# Nanobody variants against a class III ribonucleotide reductase

Target sequence: MKVIKRDGSLQDFDIDKIIKSIQAASDDIGEPLNESDLHNIAKDIDGELKGLGKDEVSFEIIRRIIVDTLNREGFKDVAKAYLEY

Starting nanobody (VHH): EVQLLESGGGLVQPGGSLRLSCAASGFTSRIAIYSWVRQAPGKGPEWVSGIYNRGNPKYYADSVKGRFTISRDNSKNTLYLQMNSLRAEDTAVYYCAREDFLPDFDSRLYRGQGTLVTVSS

Modelled complex:
Amino acid sequence: MKVIKRDGSLQDFDIDKIIKSIQAASDDIGEPLNESDLHNIAKDIDGELKGLGKDEVSFEIIRRIIVDTLNREGFKDVAKAYLEY
Amino acid sequence: EVQLLESGGGLVQPGGSLRLSCAASGFTSRIAIYSWVRQAPGKGPEWVSGIYNRGNPKYYADSVKGRFTISRDNSKNTLYLQMNSLRAEDTAVYYCAREDFLPDFDSRLYRGQGTLVTVSS
């Protein structure tokens, strides 16, 4: 799967960049996620992205999936911080 | 224009201490991590320590835990590395680095000029 970047260029999907962006948002608000929570969130996001069945996905759609996953798993303050990036 | 300006390097004897500083200016991203990275003669770069822009959390490589302390002074926009119990293997050029996190999961990395630390008898 490829990510459609803000400038329209394509980049290979990298779940570790997603994890790092979530960790950065949670740390910024002083609510760090533990390794187990990050693992579960990453697993759910990866599964949801694979479920789309698409070769290319915009970064904006991926951000929506991240925010929705964080909200669903009870990390509402982190989701708000992530949405406000 | 963004800048990272390092200072505080020098010659010190084993067991001694130094405090490195890195003055940051012109950065606007809220979510970012500052790091110290060192490069010994003939070696590749080695990550030493990291701290988020707001001052927590802090991270350390195993090789420096208990001896080095990273910190920030938010009022001065300055990053510090307090290095204690210095050893010959700590001899390196120390770089201040900053990584800004972008909404499209990429990042932008900035690095200073480096400051030389020599630990020798």
């Amino acid at each position: 799967m490829k990510v459609i970047k803000r400038d329209g260029s394509l980049q290979d999907f990298d779940i570790d960049k997603i994890i790092k962006s979530i960790q950065a948002a949670s740390d910024d608000i002083g609510e760090p996620l533990n390794e187990s929570d990050l693992h579960n969130i990453a697993k759910d996001i990866d599964g949801e992205l694979k479920g789309l069945g698409k070769d290319e996905v915009s970064f904006e759609i991926i951000r929506r999936i991240i925010v929705d996953t964080l909200n669903r798993e009870g990390f509402k303050d982190v989701a708000k911080a992530y949405l406000e990036y | 224009e963004v800048q990272l300006l390092e200072s505080g390097g020098g010659l010190v004897q084993p067991g001694g201490s130094l405090r490195l500083s890195c003055a940051a200016s012109g950065f606007t991203s809220r979510i970012a991590i500052y790091s110290w990275v060192r490069q010994a003669p003939g070696k590749g770069p080695e990550w030493v320590s990291g701290i988020y822009n707001r001052g927590n959390p802090k991270y350390y490589a195993d090789s420096v835990k208990g001896r080095f302390t990273i910190s920030r002074d938010n009022s001065k926009n300055t990053l510090y590395l307090q290095m204690n119990s210095l050893r010959a293997e700590d001899t390196a050029v120390y770089y201040c680095a900053r990584e800004d996190f972008l909404p499209d999961f990429d990042s932008r990395l900035y690095r200073g000029q480096g400051t030389l630390v020599t630990v020798s008898s």

The target came from the large subunit of an anaerobic class III ribonucleotide reductase of Clostridiaceae and may represent a single domain. The site was mostly helical. The nanobody's CDR1 and CDR2 loops faced target Ala24 and the acidic Asp27 and Asp28. CDR3 reached target Lys5, Lys17 and Lys20, and a hydrophobic patch formed by target Ile18, Phe59, Ile62 and Ile66.

All structures and binding effects here were computed, not measured, and may be mistaken. Numbering is sequential along each chain rather than by an antibody scheme, and residues not marked as the target's belong to the binder.

## Trial 1: Arg54Thr

Arg54Thr, in CDR2, gave a better predicted binder than the start and became the running best. Arginine had rested against target Asp28 and hydrogen-bonded to its backbone. Threonine engaged target Asp27 instead, through both side-chain and backbone hydrogen bonds, a role that suits a short hydroxyl-bearing residue. Elsewhere, Ile33 met target Lys20 and the Leu102 backbone bonded to target Tyr85, so the benefit may not have been purely local.

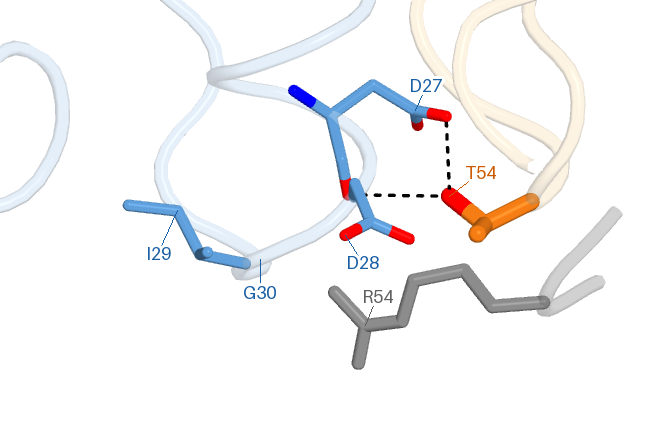
Arg54Thr, with the old side chain in gray, the new one in orange, and target Asp27, Asp28, Ile29 and Gly30 in blue. These views use one predicted model apiece and draw its polar contacts as dashes; a bond that most other predictions lack is treated as absent in the text.

## Trial 2: Asn56Gly

The calculation favored Asn56Gly, and this CDR2 swap was kept. Both residues hydrogen-bonded to target Asp27 through the backbone, so the asparagine side chain was not needed for that bond. Neighboring Pro57 gained contact with target Asp27 and Pro32, while CDR3 gave up some contact with target Lys5 and Gln11. Glycine may have let CDR2 settle closer to the surface.

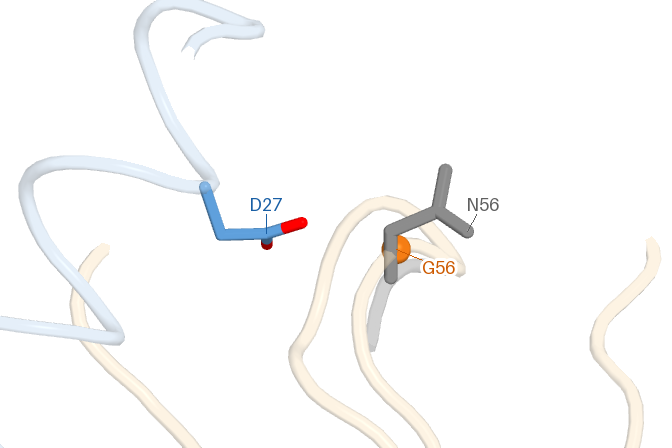
Asn56Gly beside target Asp27.

## Trial 3: Arg30Ala + Ile33Phe + Asp104Glu

Arg30Ala + Ile33Phe + Asp104Glu made a far poorer predicted binder and was dropped. In the running best, CDR1 Arg30 formed a salt bridge with target Asp28, Ile33 touched target Lys20, and CDR3 Asp104 lay against target Phe59. The variant could not be placed reliably. The lost charge or the added bulk could have hurt, but no single swap could be blamed.

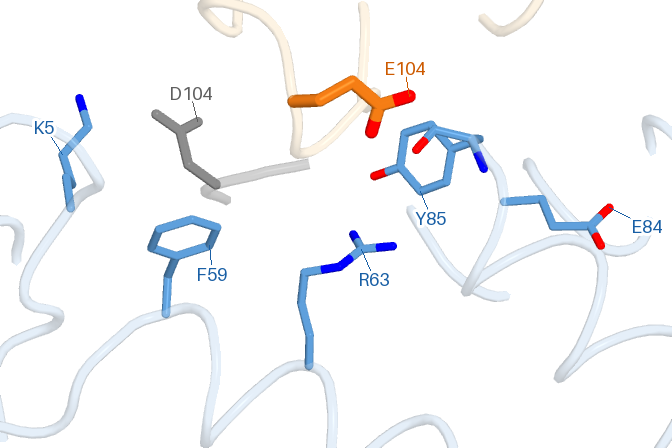
Asp104Glu, with the variant laid onto the earlier design's pose, near target Lys5, Phe59, Arg63, Glu84 and Tyr85.

## Trial 4: Thr54Val + Tyr59Phe + Asp106Glu

Thr54Val + Tyr59Phe + Asp106Glu was strongly disfavored by the calculation and was not kept. It removed the CDR2 hydroxyls of Thr54 and Tyr59, which had hydrogen-bonded to target Asp27 and Glu35, respectively. It also lengthened the CDR3 acid paired with target Lys5. Lost polar bonds were a plausible cause, though the swaps were not separated and the variant's binding position was uncertain.

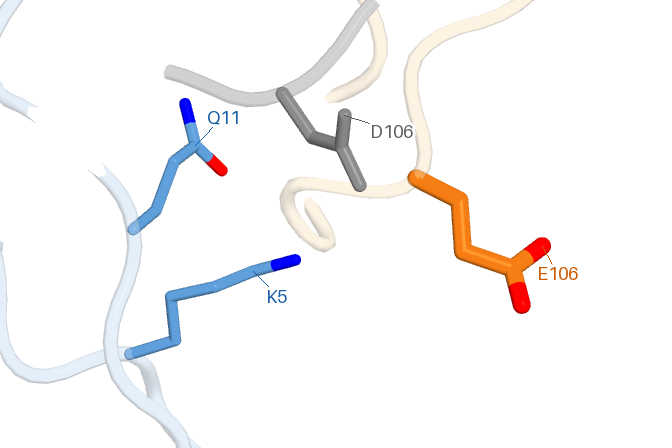
Asp106Glu near target Lys5 and Gln11, with the variant superimposed on the earlier design's pose.

## Trial 5: Ile31Val

Ile31Val was predicted to be beneficial and joined the running best. In CDR1, isoleucine had touched target Ala24, Ala25, Asp28 and Tyr85. Valine kept the alanine and tyrosine contacts but no longer reached the aspartate, and Asp104 regained contact with target Lys5. The smaller branched side chain may have fitted this nonpolar spot without crowding the adjacent acid.

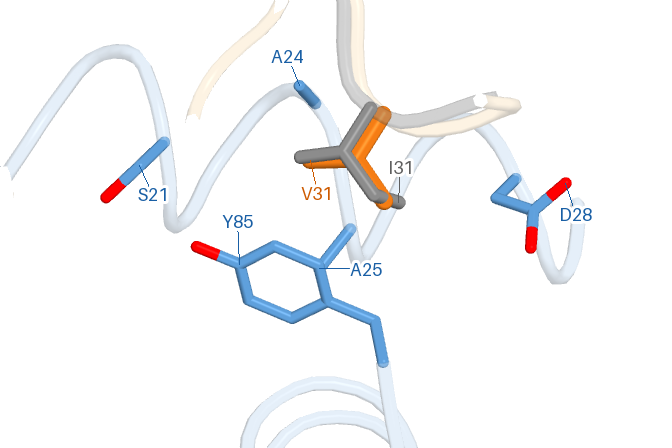
Ile31Val among target Ser21, Ala24, Ala25, Asp28 and Tyr85.

## Trial 6: Thr54Arg

With Thr54Arg, the design was expected to be a much weaker binder, so threonine stayed. Arginine traded threonine's hydrogen bonds to target Asp27 for salt bridges with target Asp28 and Glu84. Meanwhile, Arg30 lost its own bridge to target Asp28, and Val31 lost target Ala25. In this background, the new charge pairs appeared to come at the expense of established contacts.

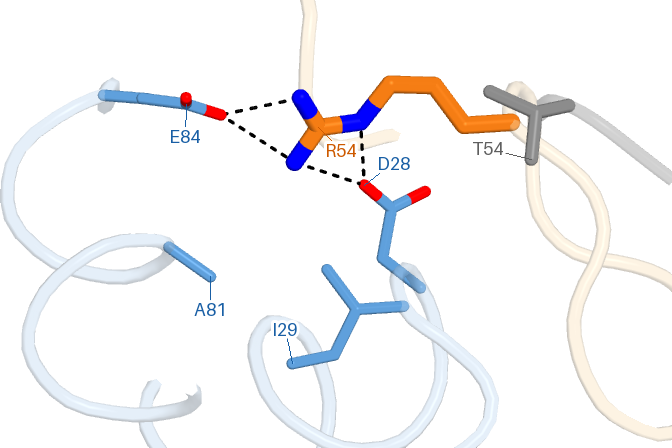
Thr54Arg, with the old binder laid onto the new pose, near target Asp28, Ile29, Ala81 and Glu84.

## Trial 7: Phe101Leu

Phe101Leu was predicted to be strongly deleterious and was set aside. The CDR3 ring had lain along a helix, touching target Lys17, Lys20, Ser21 and Ala24. No dependable arrangement emerged for the leucine variant. This version of the interface may have relied on the ring's broad surface against the lysine stems and their small neighbors.

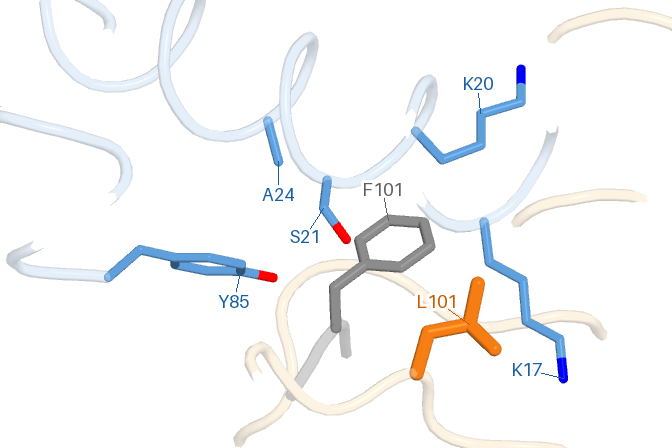
Phe101Leu with target Lys17, Lys20, Ser21, Ala24 and Tyr85.

## Trial 8: Gly56Ser

Gly56Ser produced a far poorer predicted binder, leaving the running best unchanged. Glycine's backbone had hydrogen-bonded to target Asp27, whereas serine only grazed that residue, and Pro57 lost its contact there too. A polar side chain may have disturbed how this stretch of CDR2 presented its backbone to the acid.

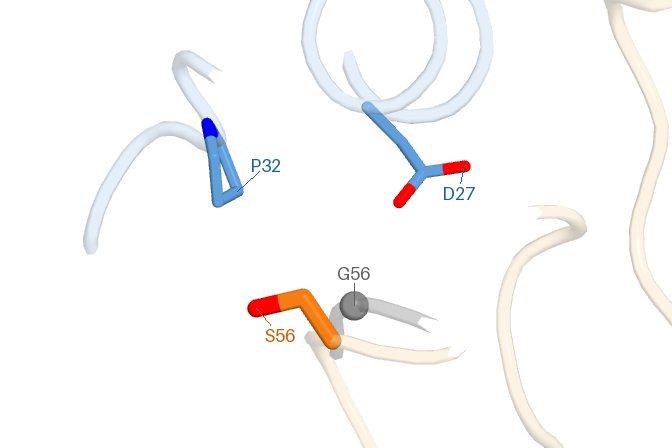
Gly56Ser next to target Asp27 and Pro32.

## Trial 9: Asp104Asn

The calculation heavily disfavored Asp104Asn, and aspartate was retained. It had formed a salt bridge with target Lys5 and leaned against target Phe59. Asparagine has nearly the same shape without the charge, which suggested that the charge mattered. The variant's placement was too uncertain to show new contacts.

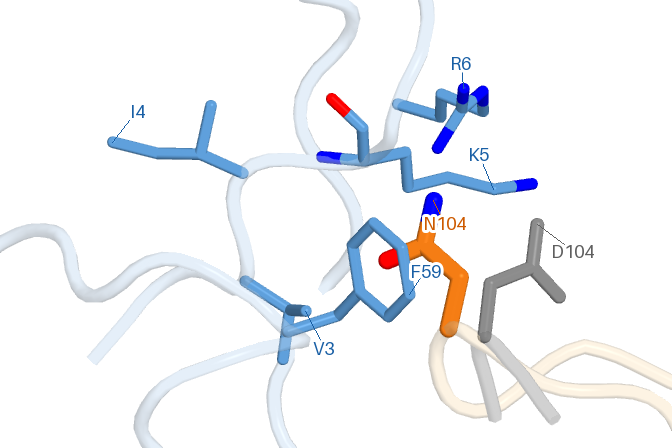
Asp104Asn, with the variant overlaid on the earlier design's pose, near target Val3, Ile4, Lys5, Arg6 and Phe59.

## Trial 10: Asp106Ser

Asp106Ser was predicted to be neutral and was not adopted. The salt bridge to target Lys5 disappeared, and serine only brushed target Lys5, Gln11 and Lys17. Elsewhere in CDR3, Asp104 reached target Arg6 and the Phe105 backbone bonded to target Lys17. Either these changes compensated or the bridge had contributed little.

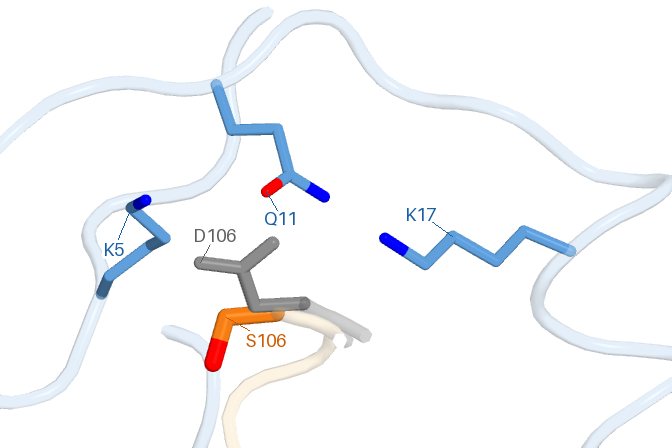
Asp106Ser with target Lys5, Gln11 and Lys17.

## Trial 11: Thr54Arg + Pro57Tyr + Phe101Leu

Thr54Arg + Pro57Tyr + Phe101Leu was expected to be a stronger binder and became the running best. Tyr57 kept proline's contacts with target Gln23, Asp27 and Pro32, adding hydrogen bonds to target Ser26 and the backbone of target Leu33. Arg54 retained a backbone bond to target Asp27 while also reaching target Asp28. Leu101 touched only target Lys20. Tyr52 and Tyr59 both gained bonds to target Gln23, with Tyr59 leaving target Glu35.

Thr54Arg and Phe101Leu had each been strongly disfavored alone, so their effects depended on context. The added polar contacts of Tyr57 may have accommodated them, but that swap was never tested by itself.

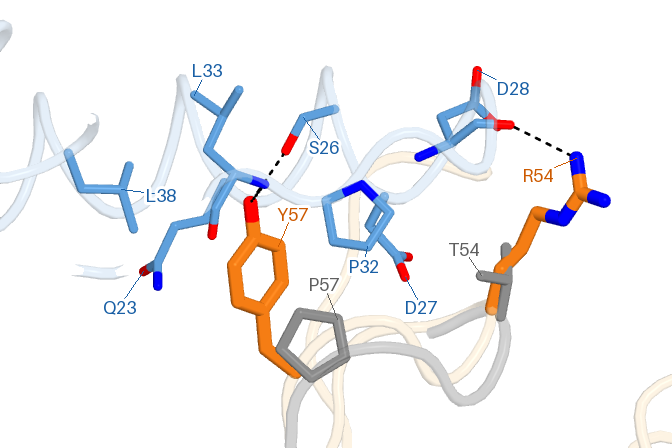
Pro57Tyr and Thr54Arg with target Gln23, Ser26, Asp27, Asp28, Pro32, Leu33 and Leu38.

## Trial 12: Asp104Ala

Asp104Ala was a poorer predicted binder and was discarded. Alanine still touched target Phe59 but lost aspartate's contacts with target Lys5 and Arg6, including a hydrogen bond to the latter's backbone. Pro103 also lost target Tyr85, and Phe105 lost its backbone bond to target Lys17. As with asparagine, the result suggested that an acid suited this basic edge of the site.

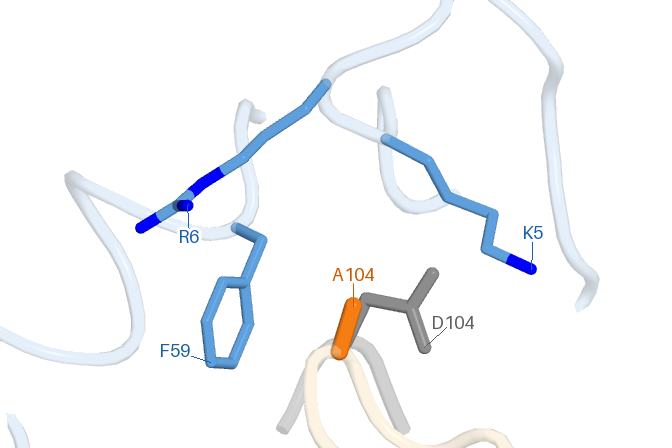
Asp104Ala beside target Lys5, Arg6 and Phe59.

## Trial 13: Asp106Ser

Asp106Ser, tried on the newer running best, was again predicted to be neutral, and aspartate stayed. Serine gave up the bridge to target Lys5, while Phe105 gained contact with target Arg63 and a backbone bond to target Gln11. The charge at position 106 thus seemed dispensable in both backgrounds.

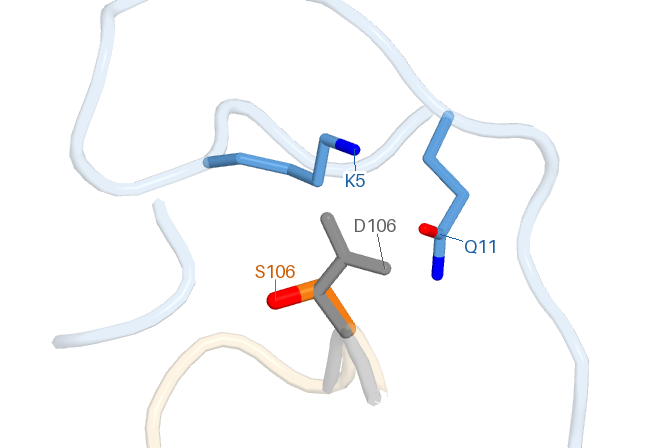
Asp106Ser facing target Lys5 and Gln11.

## Trial 14: Arg30Lys + Tyr52Ser + Phe105Leu

Arg30Lys + Tyr52Ser + Phe105Leu was predicted to be deleterious and was not carried forward. Lys30 touched target Asp28 without arginine's salt bridge. Ser52 hydrogen-bonded to target Asp27 but lacked tyrosine's reach to target Gln23 and Ala24. Phe105 had spanned target Lys17, Ile18, Phe59, Ile62 and Ile66, whereas leucine met only target Ile62. Reduced hydrophobic coverage probably contributed, although the individual effects could not be separated.

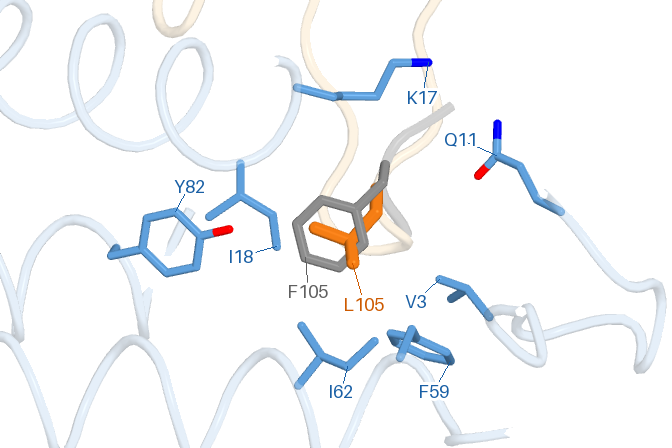
Phe105Leu among target Val3, Gln11, Lys17, Ile18, Phe59, Ile62 and Tyr82.

## Trial 15: Gly56Ala

The calculation neither favored nor disfavored Gly56Ala, so glycine remained. Alanine preserved the backbone bond to target Asp27 and nestled against that residue and target Pro32. A methyl group therefore fitted, at least in this background. The poorer results with asparagine and serine may have reflected their polarity or the different neighboring residues.

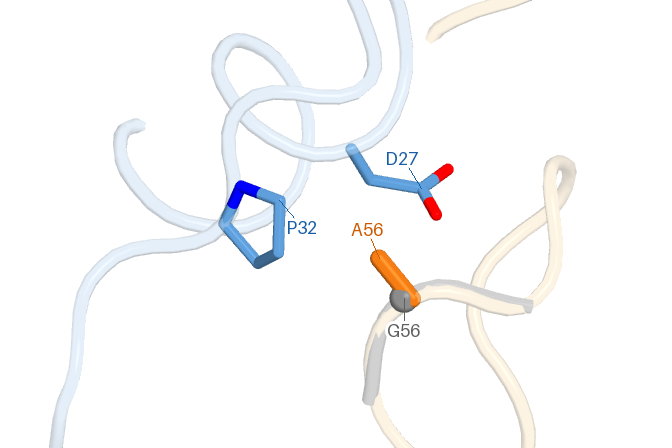
Gly56Ala alongside target Asp27 and Pro32.

## Trial 16: Pro103Ile

Pro103Ile gave a comparable predicted binder and was not taken up. Isoleucine kept the CDR3 proline's contacts with target Arg63 and Tyr85 and added target Phe59. Proline's rigid ring seemed unnecessary here, yet the extra nonpolar contact brought no clear advantage.

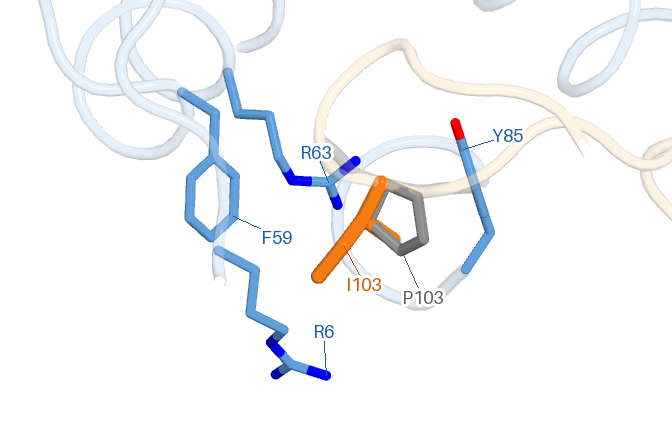
Pro103Ile near target Arg6, Phe59, Arg63 and Tyr85.

## Trial 17: Ile33Leu

Ile33Leu was expected to be a much weaker binder, and isoleucine was kept. Isoleucine had sat against target Lys20, which leucine scarcely reached, and Phe105 lost its backbone bond to target Lys17. The two side chains are the same size, so the position of the branch may have mattered. These modest contact changes did not fully explain so large an effect.

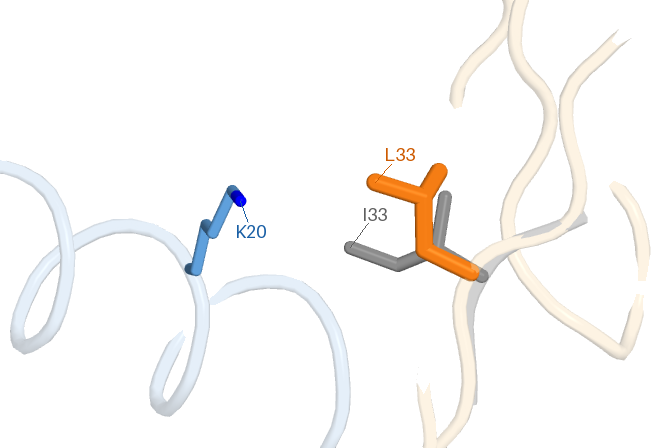
Ile33Leu opposite target Lys20.

## The overall best

The design from trial 11 was the overall best, a far better predicted binder than the start, with a confidently modelled interface. It carried Ile31Val + Asn56Gly + Pro57Tyr + Phe101Leu, and position 54 had returned to arginine.

Final sequence: EVQLLESGGGLVQPGGSLRLSCAASGFTSRVAIYSWVRQAPGKGPEWVSGIYNRGGYKYYADSVKGRFTISRDNSKNTLYLQMNSLRAEDTAVYYCAREDLLPDFDSRLYRGQGTLVTVSS

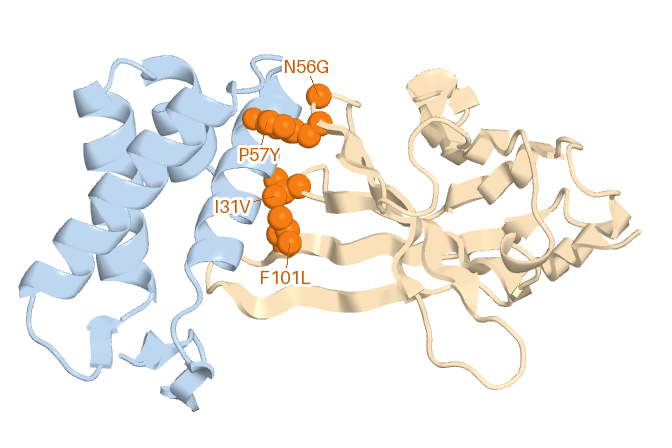
The whole final complex, with the target in pale blue, the binder in pale orange, and side chains that differ from the start as orange spheres.

## What this target wants from a binder

The predictions favored a CDR2 whose backbone at positions 53 to 56 hydrogen-bonded to target Asp27, with glycine or alanine at 56. In the best design, tyrosines at 52, 57 and 59 supplied hydrogen bonds around target Gln23 and Ser26. Threonine was preferred at 54 and phenylalanine at 101 in single swaps, while arginine and leucine there were favored only together with Tyr57.

In CDR1, the calculation preferred beta-branched side chains: valine at 31 against target Ala24 and Tyr85, and isoleucine at 33 against target Lys20. In CDR3, it favored aspartate at 104 beside target Lys5 and Arg6. The best design also kept the Phe105 ring on the hydrophobic patch, Arg30 paired with target Asp28, and Glu99 paired with target Lys20, though none was tested alone. Position 103 tolerated isoleucine, and 106 tolerated serine.

The predictions argued against leucine at 33, serine or asparagine at 56, removing the charge at 104, and introducing Arg54 or Leu101 in isolation.